# A nanobody interface with a GIY-YIG domain protein

The target is a GIY-YIG domain-containing protein from Eubacteriales.

Target sequence: MYYVYILANATNVAIYTGVTRDLVRRVAQHRAHADPASYTARYDITKLVYFEATPSIQSAIAREKQIKSWSRKRKNALVNRRNPGWTDLYPTL

Starting nanobody, numbered sequentially along the chain: EVQLVESGGGLVQPGGSLRLSCAASGFEFDFYAMSWVRQAPGKGLEWIGRIGAVGKTSYNPSLESLVTISRDNSKNTLYLQMNSLRAEDTATYYCARGRLDAKDPGSPDAFDVWGQGTTVTVSS

Co-folded model of the target and the binder:
Amino acid sequence: MYYVYILANATNVAIYTGVTRDLVRRVAQHRAHADPASYTARYDITKLVYFEATPSIQSAIAREKQIKSWSRKRKNALVNRRNPGWTDLYPTL
Amino acid sequence: EVQLVESGGGLVQPGGSLRLSCAASGFEFDFYAMSWVRQAPGKGLEWIGRIGAVGKTSYNPSLESLVTISRDNSKNTLYLQMNSLRAEDTATYYCARGRLDAKDPGSPDAFDVWGQGTTVTVSS
């Protein structure tokens, strides 16, 4: 199972879209700033606000590219559908 | 409509085993943490444990050796396996959906949807 996910900073201004096979481990790496030079570490983008499961890596990559191509308004609509409060979902994993 | 429906309760002998099921519908089951909670006659609610959206489990320490929680996201179903049952395990067993903003997973305030419950009676 693969996951397409969205992180946000504390103010929900900056977001990041990614793909992973292990959502718990990947989000923990972001929260710990495991790569301090990364975009997410530099802007403290660590709050998990959205995820979806997909059975294939090809579908996950295509979905990631699709989401990255959207306007911010449309990305916000995706998050709002499942998580209108933009709450940190990491504890729910 | 959002629903949780428990099944598999009934009468079982002391020392026996039982598997409860909780069928979920009307929401994206694989997005939520799910919990089992029980209430013995005349007692308060007791949190049994939970399973996260991607499968991380945590349990009430006093019950951890007796129970196993699992989920099948393809079937929208939550399970509770109970072993070595005792008379004190007689209770109504509920499944509950965790709120996304819950801070205390064991509190009754942590859940926004409840099933109707299924009754387990452990008696010789």

Every structure and effect described here comes from computational prediction, not from measurement.

## The CDR2 loop and the flanking loops

The first trial puts isoleucine in place of Val54 and methionine in place of Gly55, and the binder ends up with far weaker predicted binding. Ile54 still rests against the target's Tyr3 and Leu93, but Met55 finds no lasting partner. The backbone hydrogen bonds from binder positions 53 and 54 to target Leu93 disappear, despite some new contacts elsewhere. The added bulk may displace CDR2, though neither edit can be blamed alone.

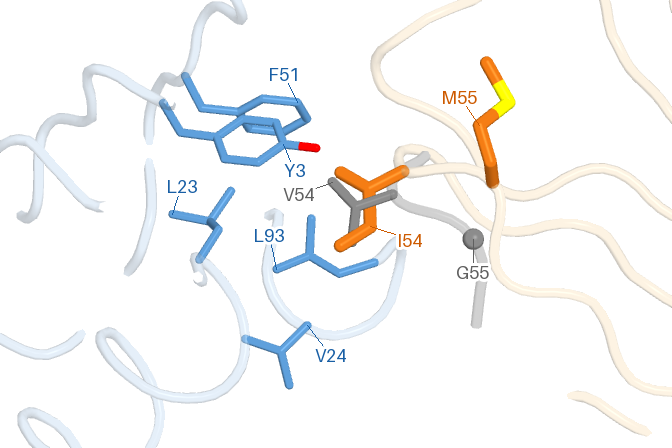
Isoleucine in place of Val54 and methionine in place of Gly55, with old side chains gray, new ones orange, and target residues, including Tyr3 and Leu93, blue. Here and below, any dashes link polar atoms that lie close in one sampled model; the text goes by what most predictions agree on, which may be fewer bonds.

With phenylalanine in place of Ala53, tyrosine in place of Lys56 and tyrosine in place of Asp101, the predicted outcome for the binder is a large loss. In the starting design, Ala53 lies against target Phe51, and Lys56 against target Val24 and Leu93. The variant cannot be placed reliably on the target, so its contacts offer no explanation.

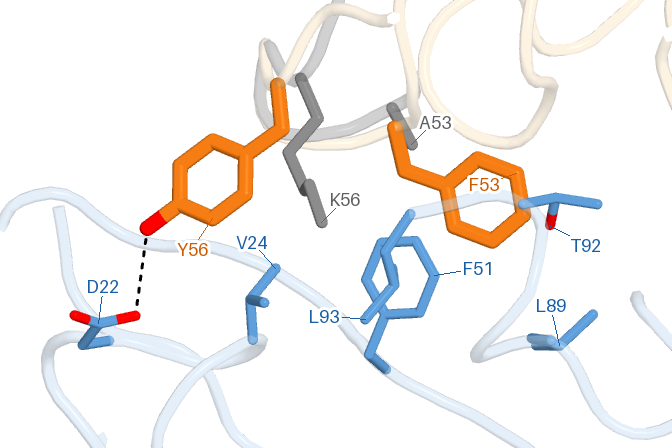
Phenylalanine in place of Ala53 and tyrosine in place of Lys56, shown with target Val24, Phe51 and Leu93.

Versus the starting design, a binder with aspartate in place of Glu28 and aspartate in place of Gly106 is predicted to bind better. In CDR1, the shorter Asp28 keeps the salt bridge to target Arg82, Asp30 now pairs with the same arginine, and Phe31 reaches target Asn83. Position 106, in CDR3, has no stable contact before or after. A closer fit of CDR1 seems the likelier cause, but the edits are not separated. Both enter the working design, the best binder so far.

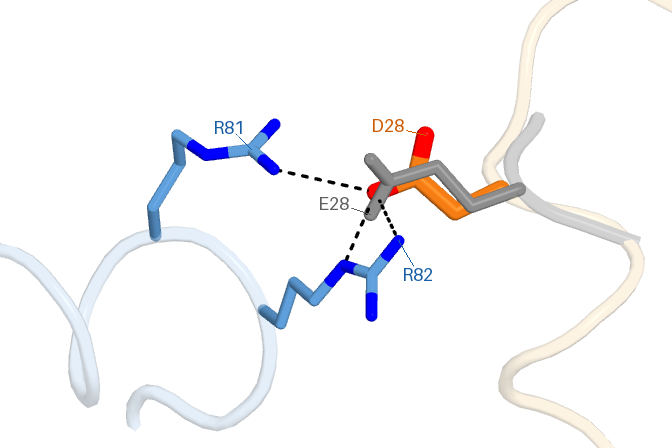
Aspartate in place of Glu28, shown with target Arg81 and Arg82.

Introducing proline in place of Ala53 increases the binder's predicted affinity. Proline keeps the contact with target Phe51 and also presses against Leu93. CDR2 gives up its backbone hydrogen bonds to target Thr92 and Leu93, while the binder's Arg50 shifts its hydrogen bond from the backbone of target Pro91 to that of Thr92. Proline has no amide hydrogen to donate, but its nonpolar ring and restricted backbone may more than repay that cost. The edit is carried forward.

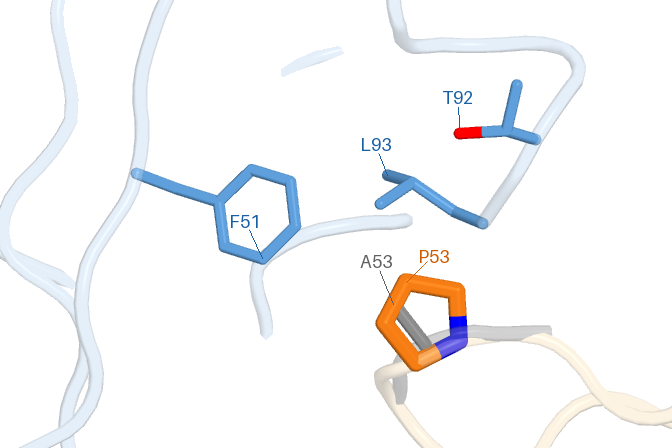
Proline in place of Ala53, shown with target Phe51, Thr92 and Leu93.

## The CDR1 and CDR3 edges

As for tyrosine in place of Asp30, the binder ends up binding worse in the prediction. The tyrosine lies against target Phe51, Glu52 and Arg82, and forms hydrogen bonds with Arg82 and the Phe51 backbone. It cannot, however, keep aspartate's salt bridge to Arg82. Complementary charge appears to be worth more here than a broader contact surface.

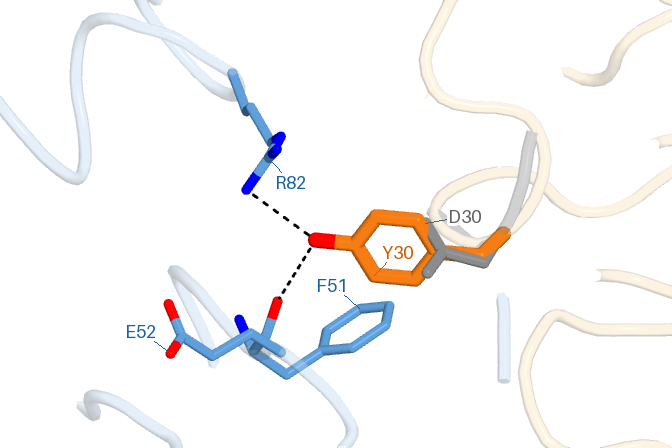
Tyrosine in place of Asp30, shown with target Phe51, Glu52 and Arg82.

The computed outcome of phenylalanine in place of the binder's Pro105 is essentially no change. The proline has no lasting contact with the target, and the phenylalanine only grazes target Pro91. So light a touch probably buries little surface, and the working design keeps its proline.

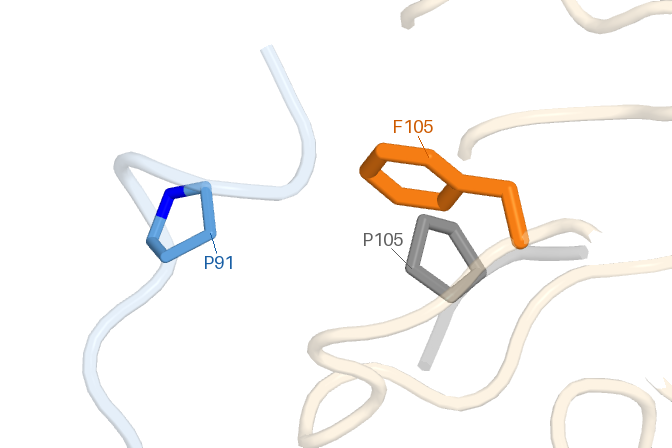
Phenylalanine in place of Pro105, shown with target Pro91.

## CDR2 and the target's C-terminal segment

Versus the working design, a binder with glutamine in place of Asp28, isoleucine in place of Gly52 and methionine in place of Pro53 is predicted to bind far worse. The edits remove a charge that pairs with target Arg82 and a ring that fits against target Phe51 and Leu93, while adding bulk beside Thr92. No dependable bound arrangement emerges, so the cause remains unresolved.

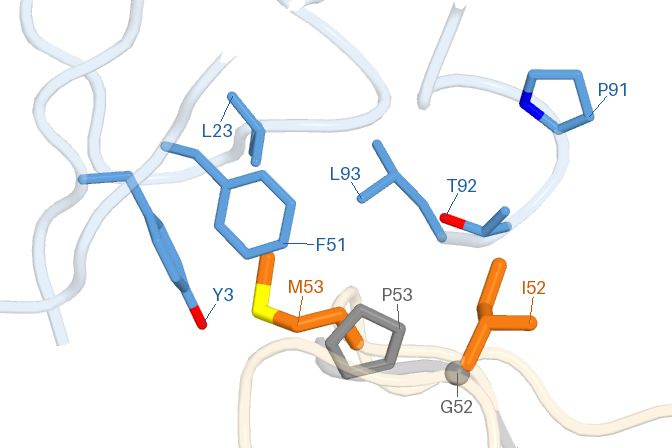
Methionine in place of Pro53 and isoleucine in place of Gly52, overlaid on the earlier design's pose with target Phe51, Thr92 and Leu93.

Introducing tryptophan in place of Pro53 and leucine in place of Val54 sharply decreases the binder's predicted affinity. The original pair covers target Tyr3, Phe51 and Leu93, whereas the variant's position on the target is uncertain. Both replacements are hydrophobic, which suggests that this nonpolar patch also selects for size and shape.

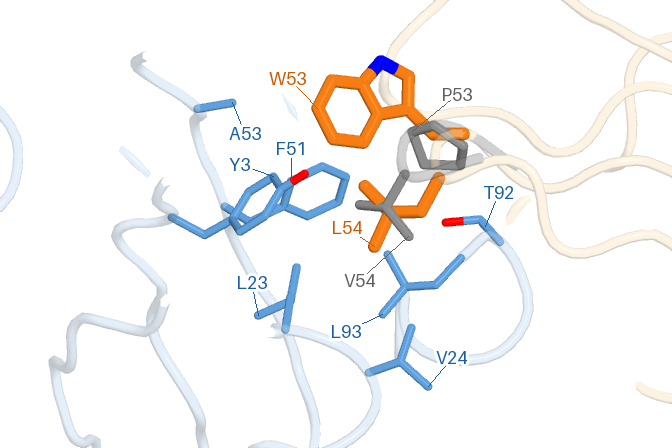
Tryptophan in place of Pro53 and leucine in place of Val54, shown with target Tyr3, Phe51 and Leu93.

With arginine in place of Gly52, the binder ends up with far weaker modelled binding. Glycine merely brushes target Thr92 and Leu93. Arginine leans on Leu93 and hydrogen-bonds to its backbone, but the binder's Pro53 and Lys56 lose their hold on that leucine, and Arg50 loses its bond to target Thr92. A long side chain here seems to make its contacts at the expense of its neighbours.

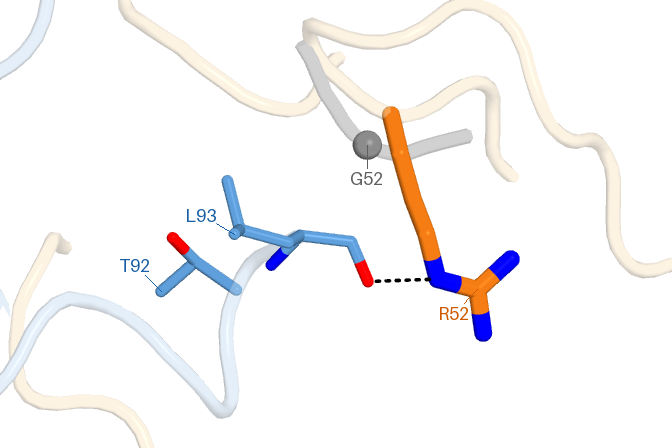
Arginine in place of Gly52, shown with target Thr92 and Leu93.

For aspartate in place of Gly52 together with isoleucine in place of Val54, the binder's predicted outcome is a large loss. There is no trustworthy placement from which to read new contacts. Both edits enlarge residues next to target Leu93, so crowding is plausible, and the working design retains glycine and valine.

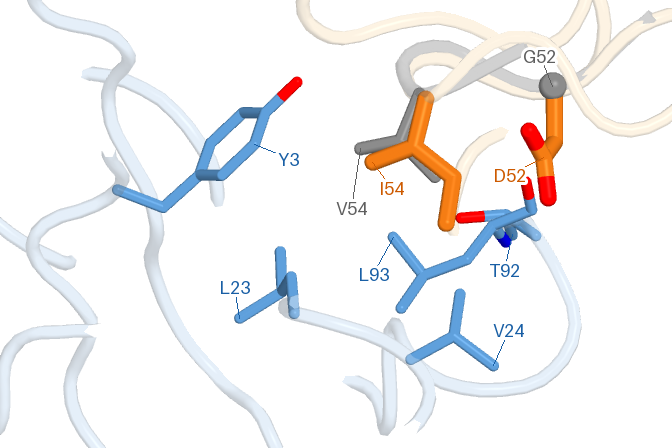
Isoleucine in place of Val54 and aspartate in place of Gly52, overlaid on the earlier design's pose with target Tyr3, Thr92 and Leu93.

## Around the target's Leu89 and Thr92

Versus the working design, a binder with glutamine in place of Phe31 is expected to bind far worse. The phenyl ring nestles among target Phe51, Arg82, Asn83 and Leu89. Glutamine stays against Phe51 and Arg82 and adds a hydrogen bond to the Phe51 backbone, but lets go of Asn83 and Leu89. The binder's Asp30 also loses its salt bridge, suggesting that the ring both fills this site and helps position CDR1.

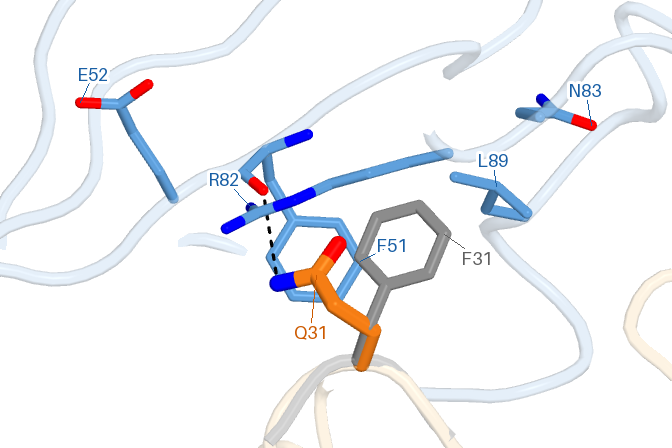
Glutamine in place of Phe31, shown with target Phe51, Arg82, Asn83 and Leu89.

Introducing leucine in place of Ala33, asparagine in place of Asp104 and phenylalanine in place of Pro105 increases the binder's predicted affinity. Ala33 hardly reaches target Thr92, whereas Leu33 and Phe105 both settle against it. The binder's Leu100 gains a backbone hydrogen bond to target Thr87, Arg50 loses its bond to target Thr92, and position 104 stays without a stable partner. Since Phe105 alone made no clear difference, it may be cooperating with Leu33, but the trial isolates no single cause. All three edits join the working design.

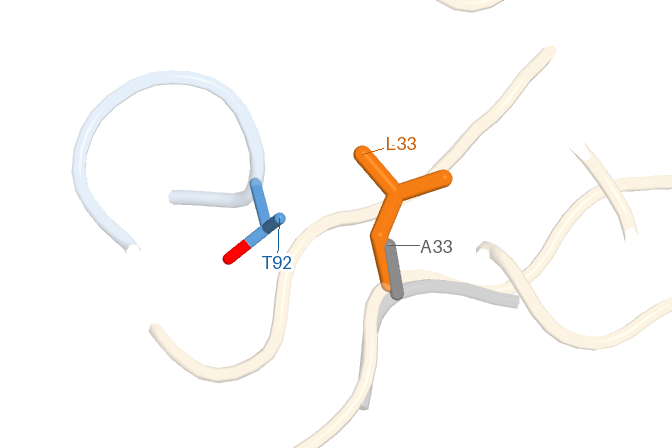
Leucine in place of Ala33, shown with target Thr92.

## CDR1 and the target's arginines

When tyrosine in place of Asp30 is tried on this new working design, the binder ends up with weaker predicted binding. Tyrosine again contacts target Phe51 and Arg82, trading the salt bridge for a hydrogen bond to the arginine. The same result in a second background strengthens the inference that negative charge matters here.

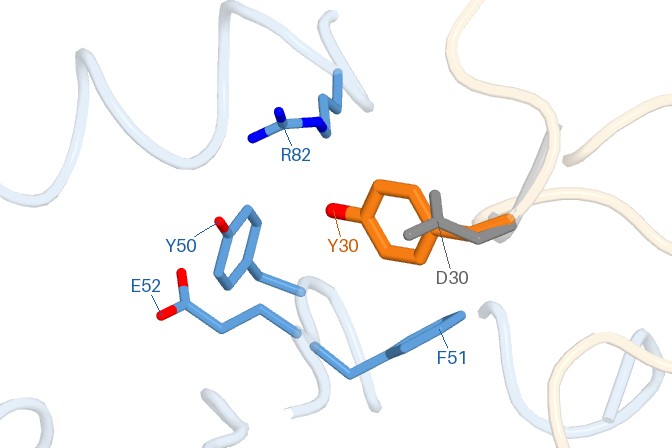
Tyrosine in place of Asp30, shown with target Tyr50, Phe51, Glu52 and Arg82.

The computed outcome of lysine in place of Asp30 and aspartate in place of Phe31 is a large loss for the binder. Asp31 forms a salt bridge with target Arg82, but the ring's contacts with target Phe51, Asn83 and Leu89 vanish. Lys30, which carries the same charge as the arginine, finds no steady partner, and the binder's Asp28 disengages from Arg82. Moving the acid along the loop apparently cannot offset these losses.

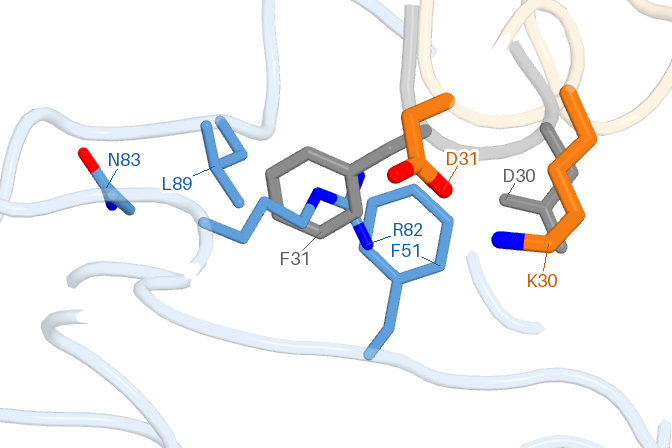
Aspartate in place of Phe31 and lysine in place of Asp30, shown with target Phe51, Arg82, Asn83 and Leu89.

Versus the working design, a binder with methionine in place of Phe31 is predicted to bind worse. Methionine holds on to target Arg82 but not to Phe51, Asn83 or Leu89. Hydrophobicity alone seems insufficient, probably because a slender, flexible chain cannot span the site as a flat ring does.

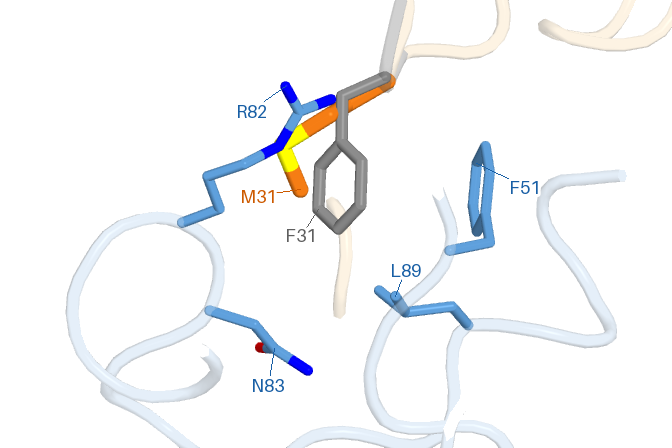
Methionine in place of Phe31, shown with target Phe51, Arg82, Asn83 and Leu89.

Introducing asparagine in place of Asp28 and serine in place of Asp30 decreases the binder's predicted affinity. In the working design, Asp28 pairs with target Arg81 and Arg82, and Asp30 with Arg82. The neutral replacements only skim the target, Asn28 at Arg82 and Ser30 at Phe51. Both remain small and polar, so lost charge is the likely explanation, although each position's share is unknown.

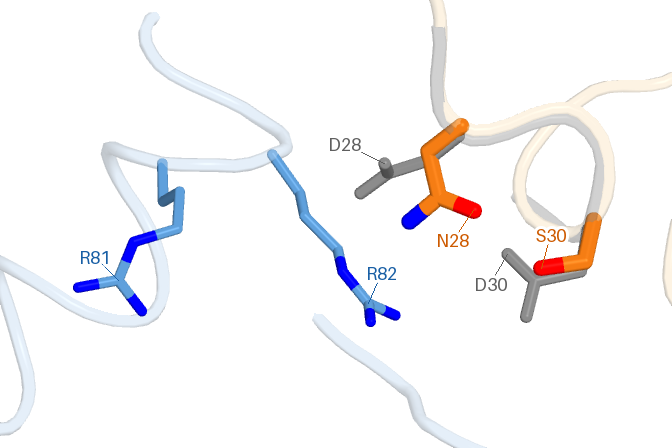
Asparagine in place of Asp28 and serine in place of Asp30, shown with target Arg81 and Arg82.

## Across the target's face, from Tyr3 to Arg82

With tryptophan in place of Phe31, glutamine in place of Val54 and threonine in place of Leu100, the binder ends up binding far worse in the prediction. Trp31 reaches target Tyr50 but leaves Asn83, and the polar Gln54 exchanges target Tyr3 for Val24. Thr100 gives up the contact with target Leu89 and the backbone hydrogen bond to Thr87. The binder's Asp30 salt bridge and Lys56 contact with target Leu93 also go, leaving too many changes to assign blame.

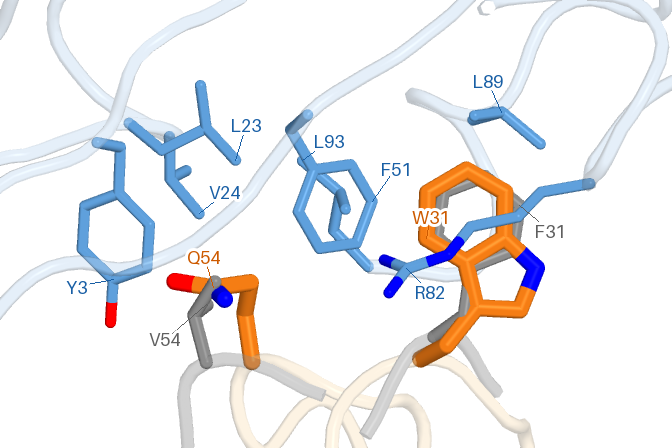
Tryptophan in place of Phe31 and glutamine in place of Val54, shown with target Tyr3, Val24, Phe51, Arg82 and Leu89.

For glutamate in place of Asp30, leucine in place of Val54 and aspartate in place of Asn104, the binder's predicted outcome is a loss. Glu30 keeps the salt bridge to target Arg82, Leu54 keeps the contacts with target Tyr3, Leu23 and Leu93, and position 104 remains unengaged. Nearby, however, the binder's Asp28 no longer lies snugly against target Arg82, nor Lys56 against target Leu93. The longer side chains may loosen their neighbours' fit, though the charge at 104 could also contribute. None of these edits is kept.

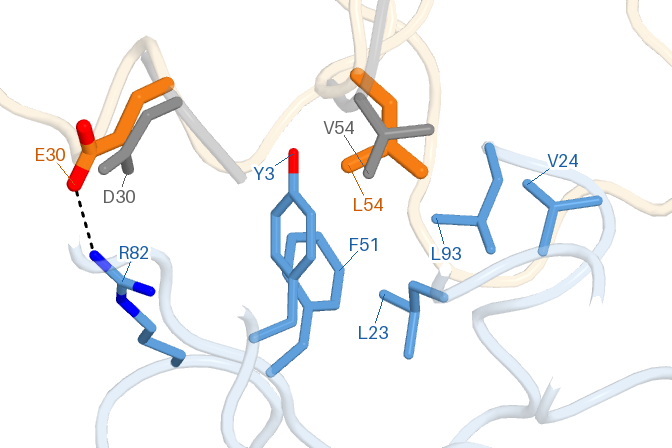
Leucine in place of Val54 and glutamate in place of Asp30, shown with target Tyr3, Leu23, Arg82 and Leu93.

## The interface as a whole

The best design overall carries Asp28, Leu33, Pro53, Asn104, Phe105 and Asp106, and is predicted to bind far better than the starting nanobody, with a confidently modelled interface.

Its sequence: EVQLVESGGGLVQPGGSLRLSCAASGFDFDFYLMSWVRQAPGKGLEWIGRIGPVGKTSYNPSLESLVTISRDNSKNTLYLQMNSLRAEDTATYYCARGRLDAKNFDSPDAFDVWGQGTTVTVSS

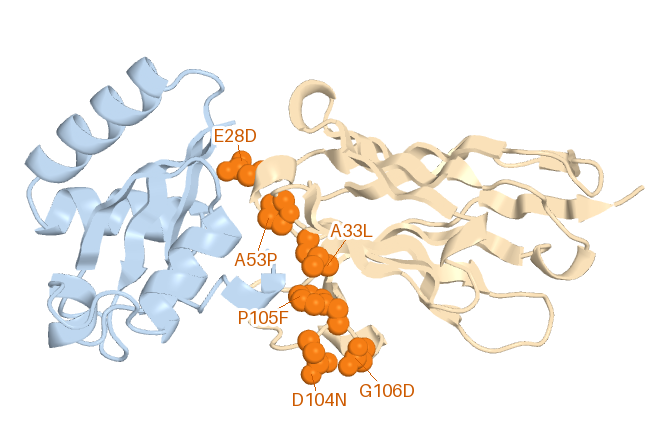
The whole final complex, with the target pale blue, the binder pale orange and the side chains that differ from the start as orange spheres.

In CDR1, the predictions favor short acidic side chains at binder positions 28 and 30, facing the basic patch formed by target Arg81 and Arg82. Beside them they favor phenylalanine at 31, spanning target Phe51, Arg82, Asn83 and Leu89.

In CDR2, they favor compact residues: glycine at 52, proline at 53 against target Phe51 and Leu93, and valine at 54 against target Tyr3, Leu23 and Leu93. The binder's Lys56 also rests on that last leucine. Nonpolar side chains complete the interface, with Leu33 and Phe105 on target Thr92, although their benefit appears only within a group of edits. The binder's Leu100 lies on target Leu89, and both it and Asp101 engage target Thr87.

The predictions disfavor removing the CDR1 charges, replacing Phe31 with a polar or flexible chain, and crowding positions 52 to 55 with bulky residues. Extra contacts are no guarantee of improvement, as the binder's Tyr30 and Arg52 variants show, so each new interaction should be weighed against those it displaces.